# Reading a minibinder interface on a bacterial cupin

The target is a bacterial protein containing a cupin domain, a fold built around a small barrel of β-strands.

Target sequence: MAINDPFFASGDRDWTDTDPGVKRRIMVWREDMMMVEVTFEKGASGTPHAHHHVQSTYVVEGAFEVTIDGVTQVVEKGGAFLVAPNLVHGVKALAAGHLIDAFSPMREDFL

The binder is a helical miniprotein of 69 residues.

Starting sequence: MSERDRKIVDAYSEMLLKMYEKGQRTLNGKQNLRDFAKYQPELFKLAVREVFEQIDDEELKEFVRELAQ

The two are predicted to dock like this:
């Protein structure tokens, strides 16, 4: 089980390959919240899915084609989006990119 | 079933077919399937039933059977 450290520094954890061209790293977490870092190669995407966790995502770098409940918008560096529980969503990186995902409650399935 | 529930079922049925058709059993896909089966087991079973006969991959079939129990 991962250690619940309130601090995270770059290099504290290894990257995990999650989809072709997509890597994920858990940053900080507890039972009610988890922050995750995700990087994408240009053109990489995550498979559309849904989960009961509410998700807030900040775009650190790049541009993403974001689809939430059938509505698609491009979100660029400095932008954000929010996925309410159980809405089908997915992202596609239009350029090499970097996201920060926050989930509530935690994504236990990532641990 | 609600429109939301239908969309979820369709997304996961498509995920399963892609795992079979493209051989892409990614960590993210497996984790999402486990989470889906845990928190919405009836919708998971429906998604599996809709595509199970199309999947000719015994390892994948065994995986989804275990999650459906």
């Amino acid at each position: 089980m991962a250690i619940n450290d309130p601090f995270f520094a770059s290099g504290d954890r290894d990257w995990t390959d999650t989809d072709p061209g997509v890597k994920r790293r858990i940053m900080v977490w507890r039972e009610d919240m988890m922050m995750v870092e995700v990087t994408f190669e240009k053109g990489a995407s995550g498979t559309p899915h849904a989960h009961h966790h509410v998700q807030s995502t900040y775009v650190v770098e790049g541009a993403f084609e974001v689809t939430i409940d059938g509505v698609t918008q491009v979100v660029e560096k400095g932008g954000a989006f929010l996925v309410a529980p159980n809405l089908v969503h997915g992202v596609k990186a239009l350029a090499a990119g970097h996201l920060i995902d926050a989930f509530s409650p935690m994504r236990e399935d990532f641990l | 079933m609600s429109e939301r529930d239908r969309k979820i079922v369709d997304a996961y049925s498509e995920m399963l077919l892609k795992m079979y058709e493209k051989g892409q059993r990614t960590l993210n896909g497996k984790q999402n399937l486990r989470d889906f089966a845990k928190y919405q087991p009836e919708l998971f079973k429906l998604a599996v039933r809709e595509v199970f006969e199309q999947i000719d991959d015994e390892e994948l079939k065994e995986f989804v059977r275990e999650l459906a129990q």

The site on the target combines strand residues (T16 to D19 and R24), loop residues (P20, T47 to H53, D69, N86 to V88 and R107) and a short helical stretch (E108 to F110). The binder meets it mainly through its first two helices and the loop between them.

All structures here are predictions, and every change in binding is a computational model's judgement of them rather than a measurement. Each step makes one or more replacements in the reference, the best design so far, and is compared with it. At first the reference is the starting design. Replacements always refer to the binder, and target residues are labelled as such.

## Aromatic side chains along the histidine loop

Step 1 is Y12→F, and computed binding stays about level. In helix 1, Y12 rests against target H49 and hydrogen-bonds to the backbone of target A50. Phenylalanine lacks the hydroxyl for that bond, but its ring lies against both residues. In this setting the ring appears to be enough. With no gain, the reference keeps its tyrosine.

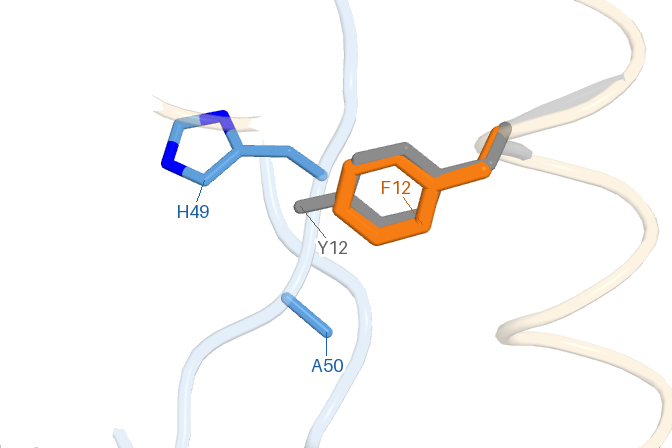
Y12→F beside target H49 and A50, with the old side chain in gray, the new one in orange and target residues in blue. Throughout, dashed lines are the polar contacts of just the one model drawn; a bond that most other predictions lack is treated as absent in the text.

In step 2, Y39→L ranks worse. Y39, in helix 2, leans on target H52, and with leucine the model cannot place the binder reliably. A flat aromatic ring probably covers a histidine better than a shorter, branched side chain does, though there are no dependable new contacts to confirm this.

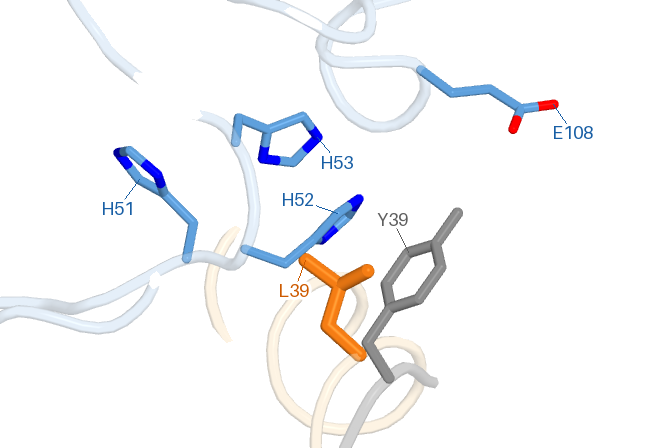
Y39→L, laid onto the reference pose, near target H51, H52, H53 and E108.

## Helix 2 and the loop leading into it

Step 3 makes D35→R, which comes out behind in the prediction. D35, in helix 2, sits against target D109, bringing like charges together. Arginine might be expected to turn that repulsion into a salt bridge, yet the variant has no trustworthy binding pose. Its length, or the positive charge of nearby target R107, may outweigh any attraction.

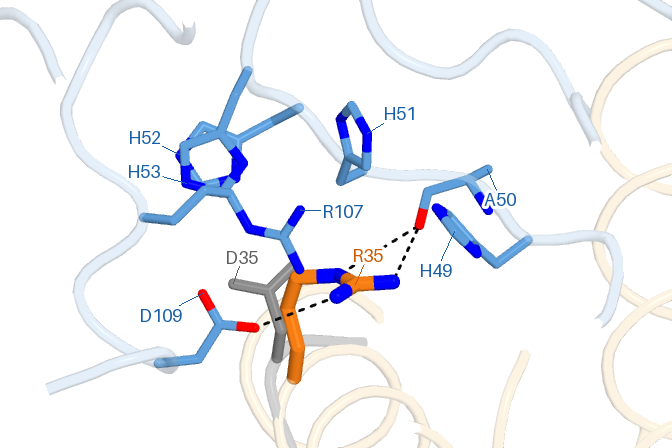
D35→R among target H49 to H53, R107 and D109.

With Q31→W + N32→R in step 4, the modelled interface deteriorates. Both positions lie in helix 2. Q31 hydrogen-bonds to target R24 and the backbone of target D109, and touches target F110. N32 lies against target H49 and hydrogen-bonds to target R107. After the replacements the binder's position is uncertain. Tryptophan cannot reproduce an amide's bonding pattern, and arginine would bring positive charge toward target R107, so either could be responsible.

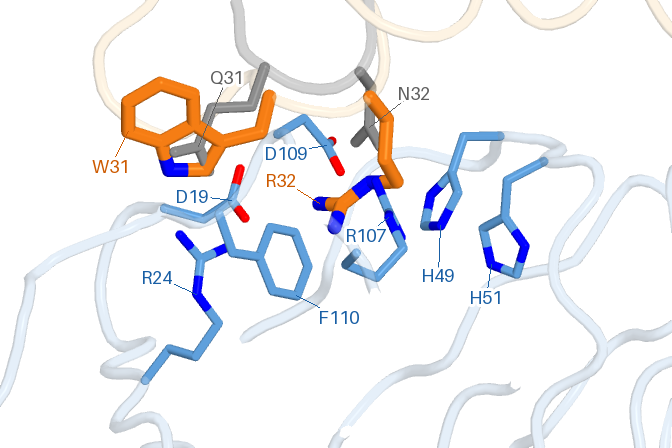
Q31→W + N32→R, laid onto the reference pose, with target R24, H49, R107, D109 and F110.

Step 5 tries Q24→I, and computed binding goes down. Binder Q24, in the loop before helix 2, only grazes target P20, but the isoleucine variant yields no reliable complex. So slight a contact does not explain the result. One possibility is that a β-branched residue changes the shape of the loop.

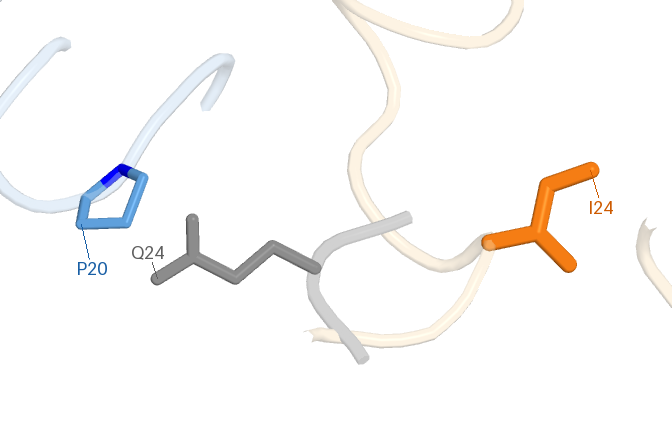
Q24→I, laid onto the reference pose, next to target P20.

In step 6, D35→Q ranks far better and becomes the reference. Glutamine keeps the contact with target D109 without the aspartate's negative charge. It also reaches target H51 and hydrogen-bonds to the backbone of target A50. Elsewhere, binder Q40 loses its hydrogen bond to target N86. Read alongside step 3, this suggests that a neutral amide suits a spot lying between acidic and basic target groups better than either charge does.

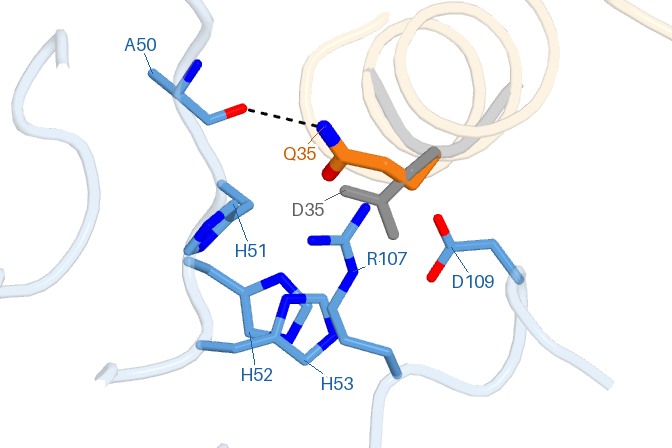
D35→Q with target A50, H51, R107 and D109.

## The face of helix 1

Step 7 is Y12→K, and the modelled interface deteriorates sharply. The tyrosine's packing on target H49 and its bond to the backbone of target A50 give way to a complex the model cannot settle. Phenylalanine at least preserves the ring, whereas lysine offers a flexible, charged chain that probably fits the histidine surface poorly.

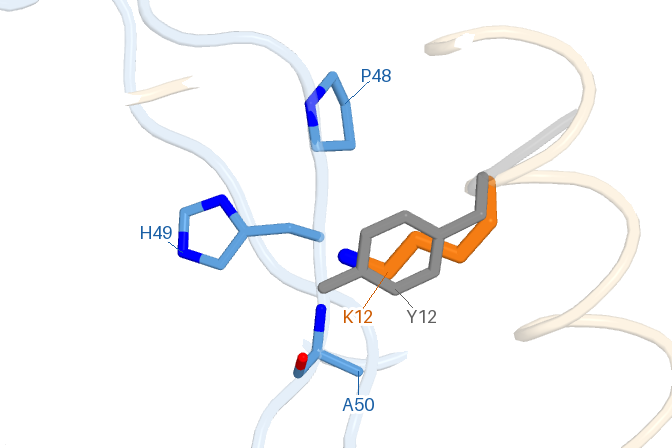
Y12→K, laid onto the reference pose, beside target P48, H49 and A50.

Step 8 combines A11→E + L27→A and comes out far behind in the prediction. A11, in helix 1, nestles against target V88, while L27, at the start of helix 2, rests on target T18. No dependable pose emerges for the variant. Glutamate would push a larger, charged group toward a nonpolar valine, and alanine would remove most of the leucine's packing surface. Their effects cannot be separated here.

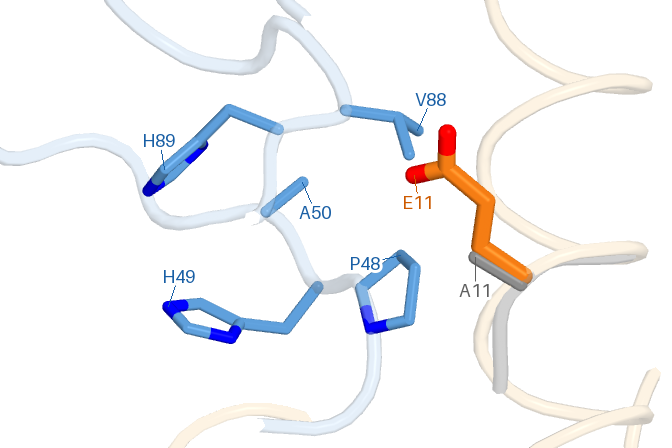
A11→E, laid onto the reference pose, near target V88, H89 and P48 to A50.

For R4→G in step 9, the ranking is essentially unchanged. R4, near the start of helix 1, lies along target N86 and L87, whereas glycine makes no lasting contact. The arginine's packing therefore seems to contribute little, a reminder that a visible contact need not be an important one. The reference stays as it is.

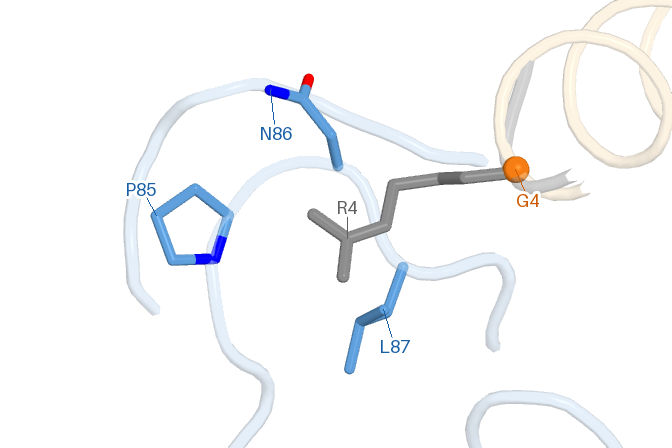
R4→G near target P85, N86 and L87.

## Along helix 2 and into helix 3

In step 10, Q35→F sends computed binding down steeply. Glutamine bonds to the backbone of target A50 and fits against target H51 and D109, but with phenylalanine the docking becomes unreliable. The ring is bulky and cannot make that hydrogen bond. Of the side chains tried here, only the amide is both polar and uncharged, which plausibly explains its advantage.

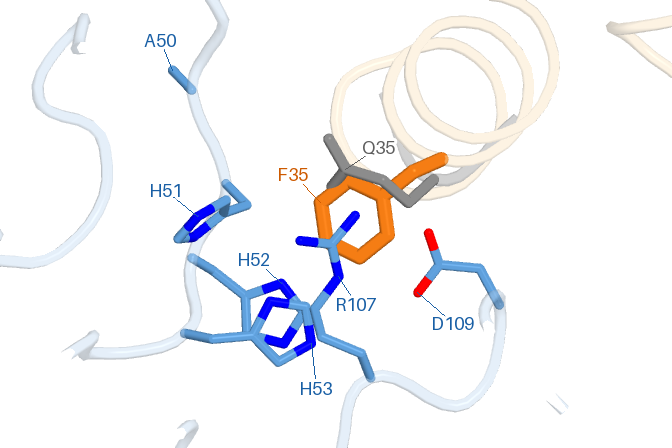
Q35→F with target A50, H51, R107 and D109.

Step 11 pairs N28→S + F52→L, and the modelled interface improves, making this the new reference. Early in helix 2, S28 keeps the asparagine's backbone hydrogen bond and packing with target T18, as well as its hydrogen bond to target D19. It no longer packs against that aspartate, and binder T26 loses its own hydrogen bond to it. Binder position 52, in helix 3, has no steady target contact before or after. The contacts do not account for the gain, and neither replacement can be credited alone.

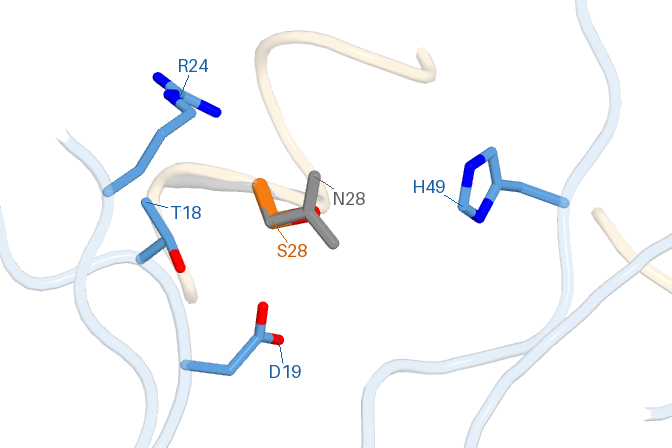
N28→S with target T18, D19, R24 and H49.

## Near target H49 and N86, and away from the surface

Step 12 applies Y12→F to the updated reference, and it ranks far worse. As in step 1, the ring packs against target H49 and A50 while the hydrogen bond to the A50 backbone disappears. This time binder K38 also loses its salt bridge to target E108, although binder T26 regains its bond to target D19. The hydroxyl may matter more in this background, perhaps by steadying the whole pose. A replacement that is neutral in one design need not be neutral in another.

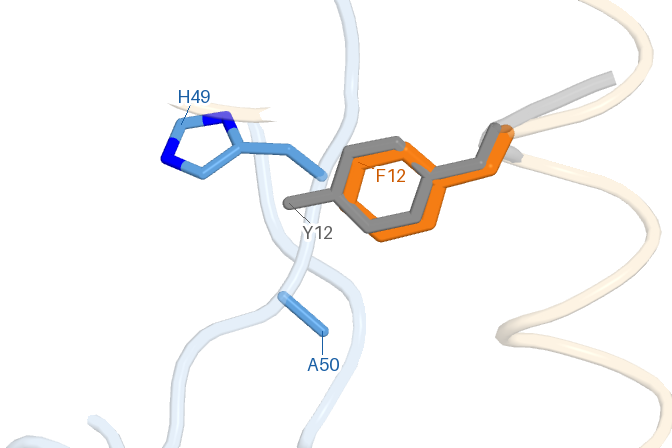
Y12→F in the updated reference, beside target H49 and A50.

With L33→I in step 13, computed binding goes down. Neither side chain at this helix 2 position makes steady contact with the target, and the return of the bond from binder T26 to target D19 does not explain a loss. Isoleucine is β-branched and generally less favorable in helices than leucine, so the cause may lie within the binder's own fold.

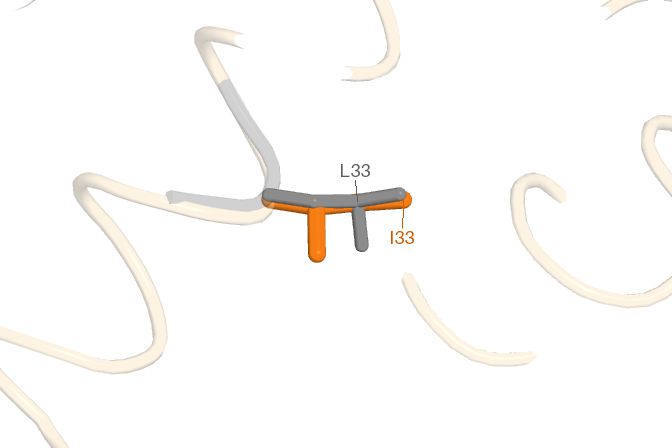
L33→I, with no target residue close enough to be drawn.

Step 14, R4→N + Y12→F, comes out about even in the prediction and is not kept. N4 trades the arginine's packing on target N86 and L87 for a hydrogen bond to the N86 backbone. F12 again packs on target H49 and A50 without a hydrogen bond, and binder Q35 loses its hold on target A50 and H51. Since Y12→F alone costs so much in this same reference, N4 seems to compensate, though the contacts leave it unclear how fully its new bond is responsible.

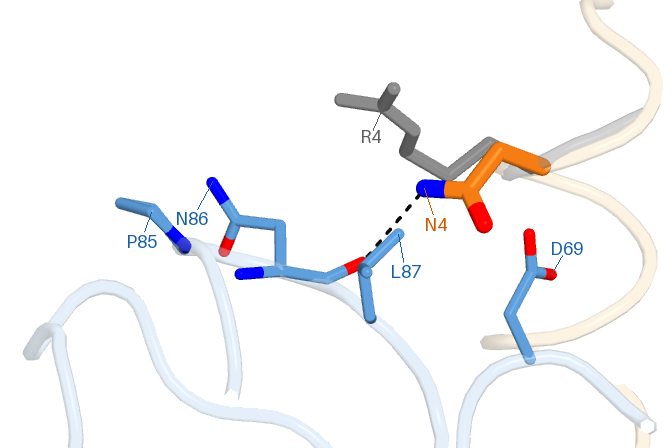
R4→N near target D69, P85, N86 and L87.

## The target strand and the start of helix 2

In step 15, L27→M comes out behind in the prediction. Both residues pack on target T18 and form a backbone hydrogen bond with it. Methionine also reaches target T16, and binder T26 recovers its bond to target D19. The added contacts thus bring no benefit and do not explain the drop. Leucine's more compact, less flexible side chain may simply fit better.

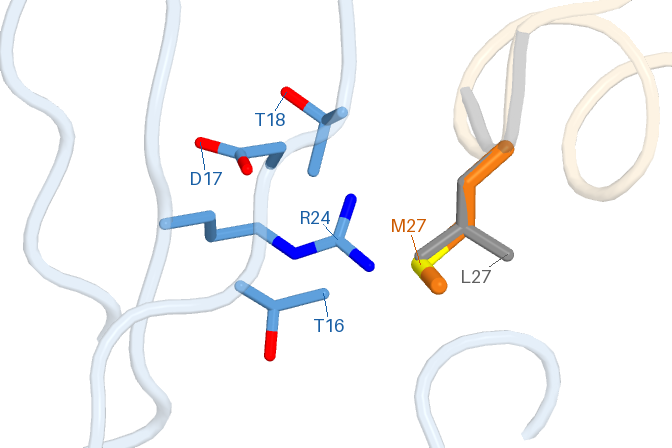
L27→M with target T16, D17, T18 and R24.

Step 16 introduces R4→N + G29→N, and computed binding goes up, so the variant takes over as the reference. N4 again bonds to the backbone of target N86. In helix 2, G29 has no steady target contact, whereas N29 hydrogen-bonds to target T47. Binder T26 also bonds to target D19 once more. Short amides can plausibly reach these polar loop groups without crowding them, but neither replacement is tested alone, so the gain belongs to the pair.

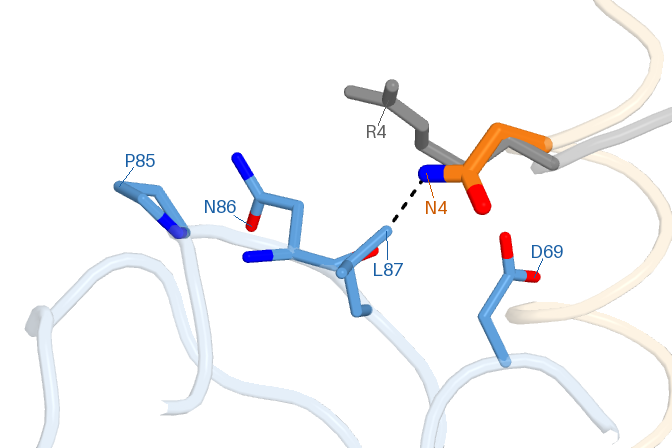
R4→N, shown from the pair of replacements, with target D69, P85, N86 and L87.

## Polar contacts and the far end of helix 2

Step 17 makes K7→S + Q31→A, and the design ranks far worse. K7, in helix 1, forms a salt bridge with target D69, while serine merely brushes target V88. Q31 bonds to target R24 and the D109 backbone and packs on target D109 and F110, while alanine retains only faint contact with D109. Both new side chains appear too short to reach the old partners, and the share of each in the loss is unknown.

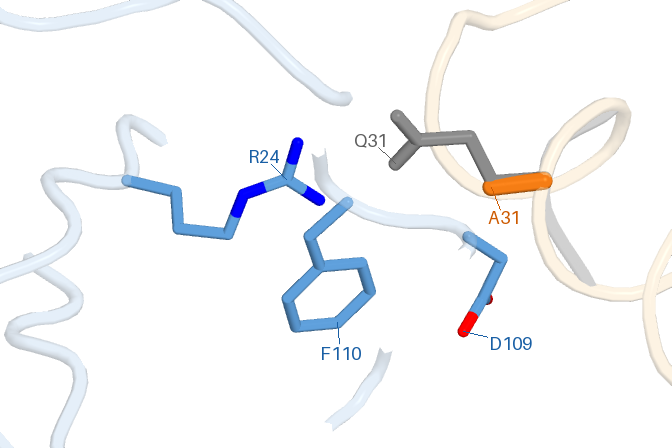
Q31→A with target R24, D109 and F110.

Under Y39→V + Q40→K in step 18, the modelled interface deteriorates greatly. Valine scarcely reaches target H52, on which the tyrosine rests. In the loop after helix 2, glutamine and lysine alike only skim target N86. Binder Q35 loses its contacts with target A50 and H51, and binder S28 its bond to target D19, while binder T26 gains a bond to the backbone of target T18. These scattered changes suggest that helix 2 shifts. Losing the ring is a plausible cause, given step 2, but the lysine may contribute.

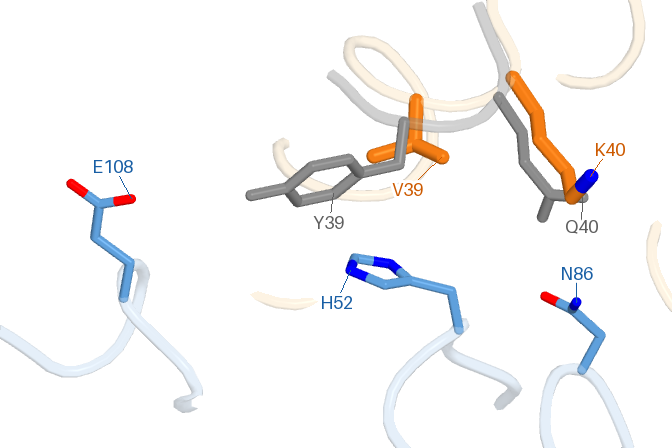
Y39→V + Q40→K with target H52, N86 and E108.

Step 19 is N32→F, and computed binding falls a long way. N32 fits against target H49 and hydrogen-bonds to target R107, whereas the phenylalanine variant cannot be positioned with confidence. The ring adds bulk and removes the amide oxygen that can accept a bond from arginine. Together with step 4, this suggests a tight space suited to a small polar residue.

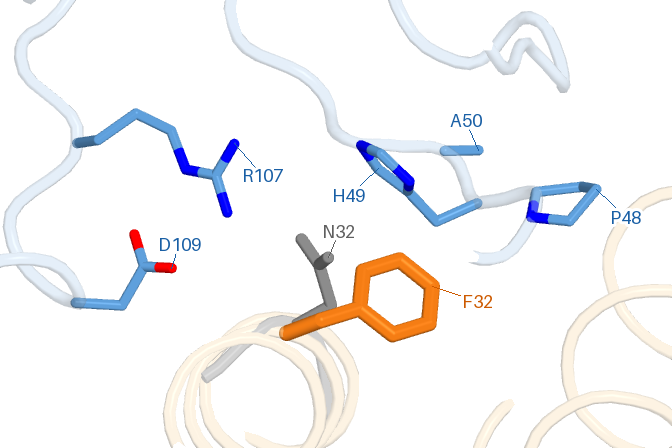
N32→F, laid onto the reference pose, with target H49, A50, R107 and D109.

## The whole interface

The best design overall is the reference from step 16. It carries R4→N + N28→S + G29→N + D35→Q + F52→L, ranks far better than the starting design, and has a confidently predicted interface.

Final sequence: MSENDRKIVDAYSEMLLKMYEKGQRTLSNKQNLRQFAKYQPELFKLAVREVLEQIDDEELKEFVRELAQ

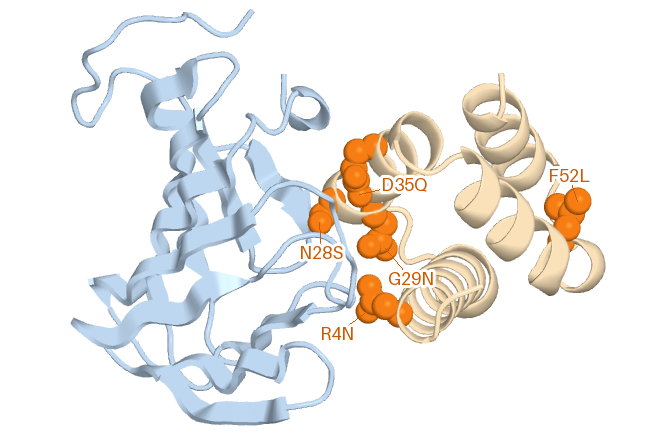
The final complex, with the target in pale blue, the binder in pale orange and side chains that differ from the start as orange spheres.

## What this target asks of a binder

The predictions favor a row of neutral amides on helix 2. The clearest case is binder Q35, which fits against target A50, H51 and D109 and does better than aspartate, arginine or phenylalanine. Binder N32 serves target H49 and R107. Binder Q31 links target R24 with D109 and F110, although it is only ever replaced together with another residue.

Aromatic rings are favored against the target's histidines, with binder Y12 on H49 and binder Y39 on H52. Tyrosine is the safer choice at 12, since the cost of losing its hydroxyl depends on the rest of the design.

Around this center, the best model has binder L27 and S28 holding target T18 and D19, and short amides at binder positions 4 and 29 bonding to target N86 and T47. Binder I8, A11 and M15 supply nonpolar packing, while binder K7 and K38 pair with target D69 and E108. Most of these contributions are not tested individually.

The predictions argue against charge or bulk at binder position 35, large side chains at 32, lysine at 12 and smaller aliphatic residues at 39. They also disfavor methionine at 27 and isoleucine at 24 or 33, so even mild replacements, and those with little or no target contact, deserve care.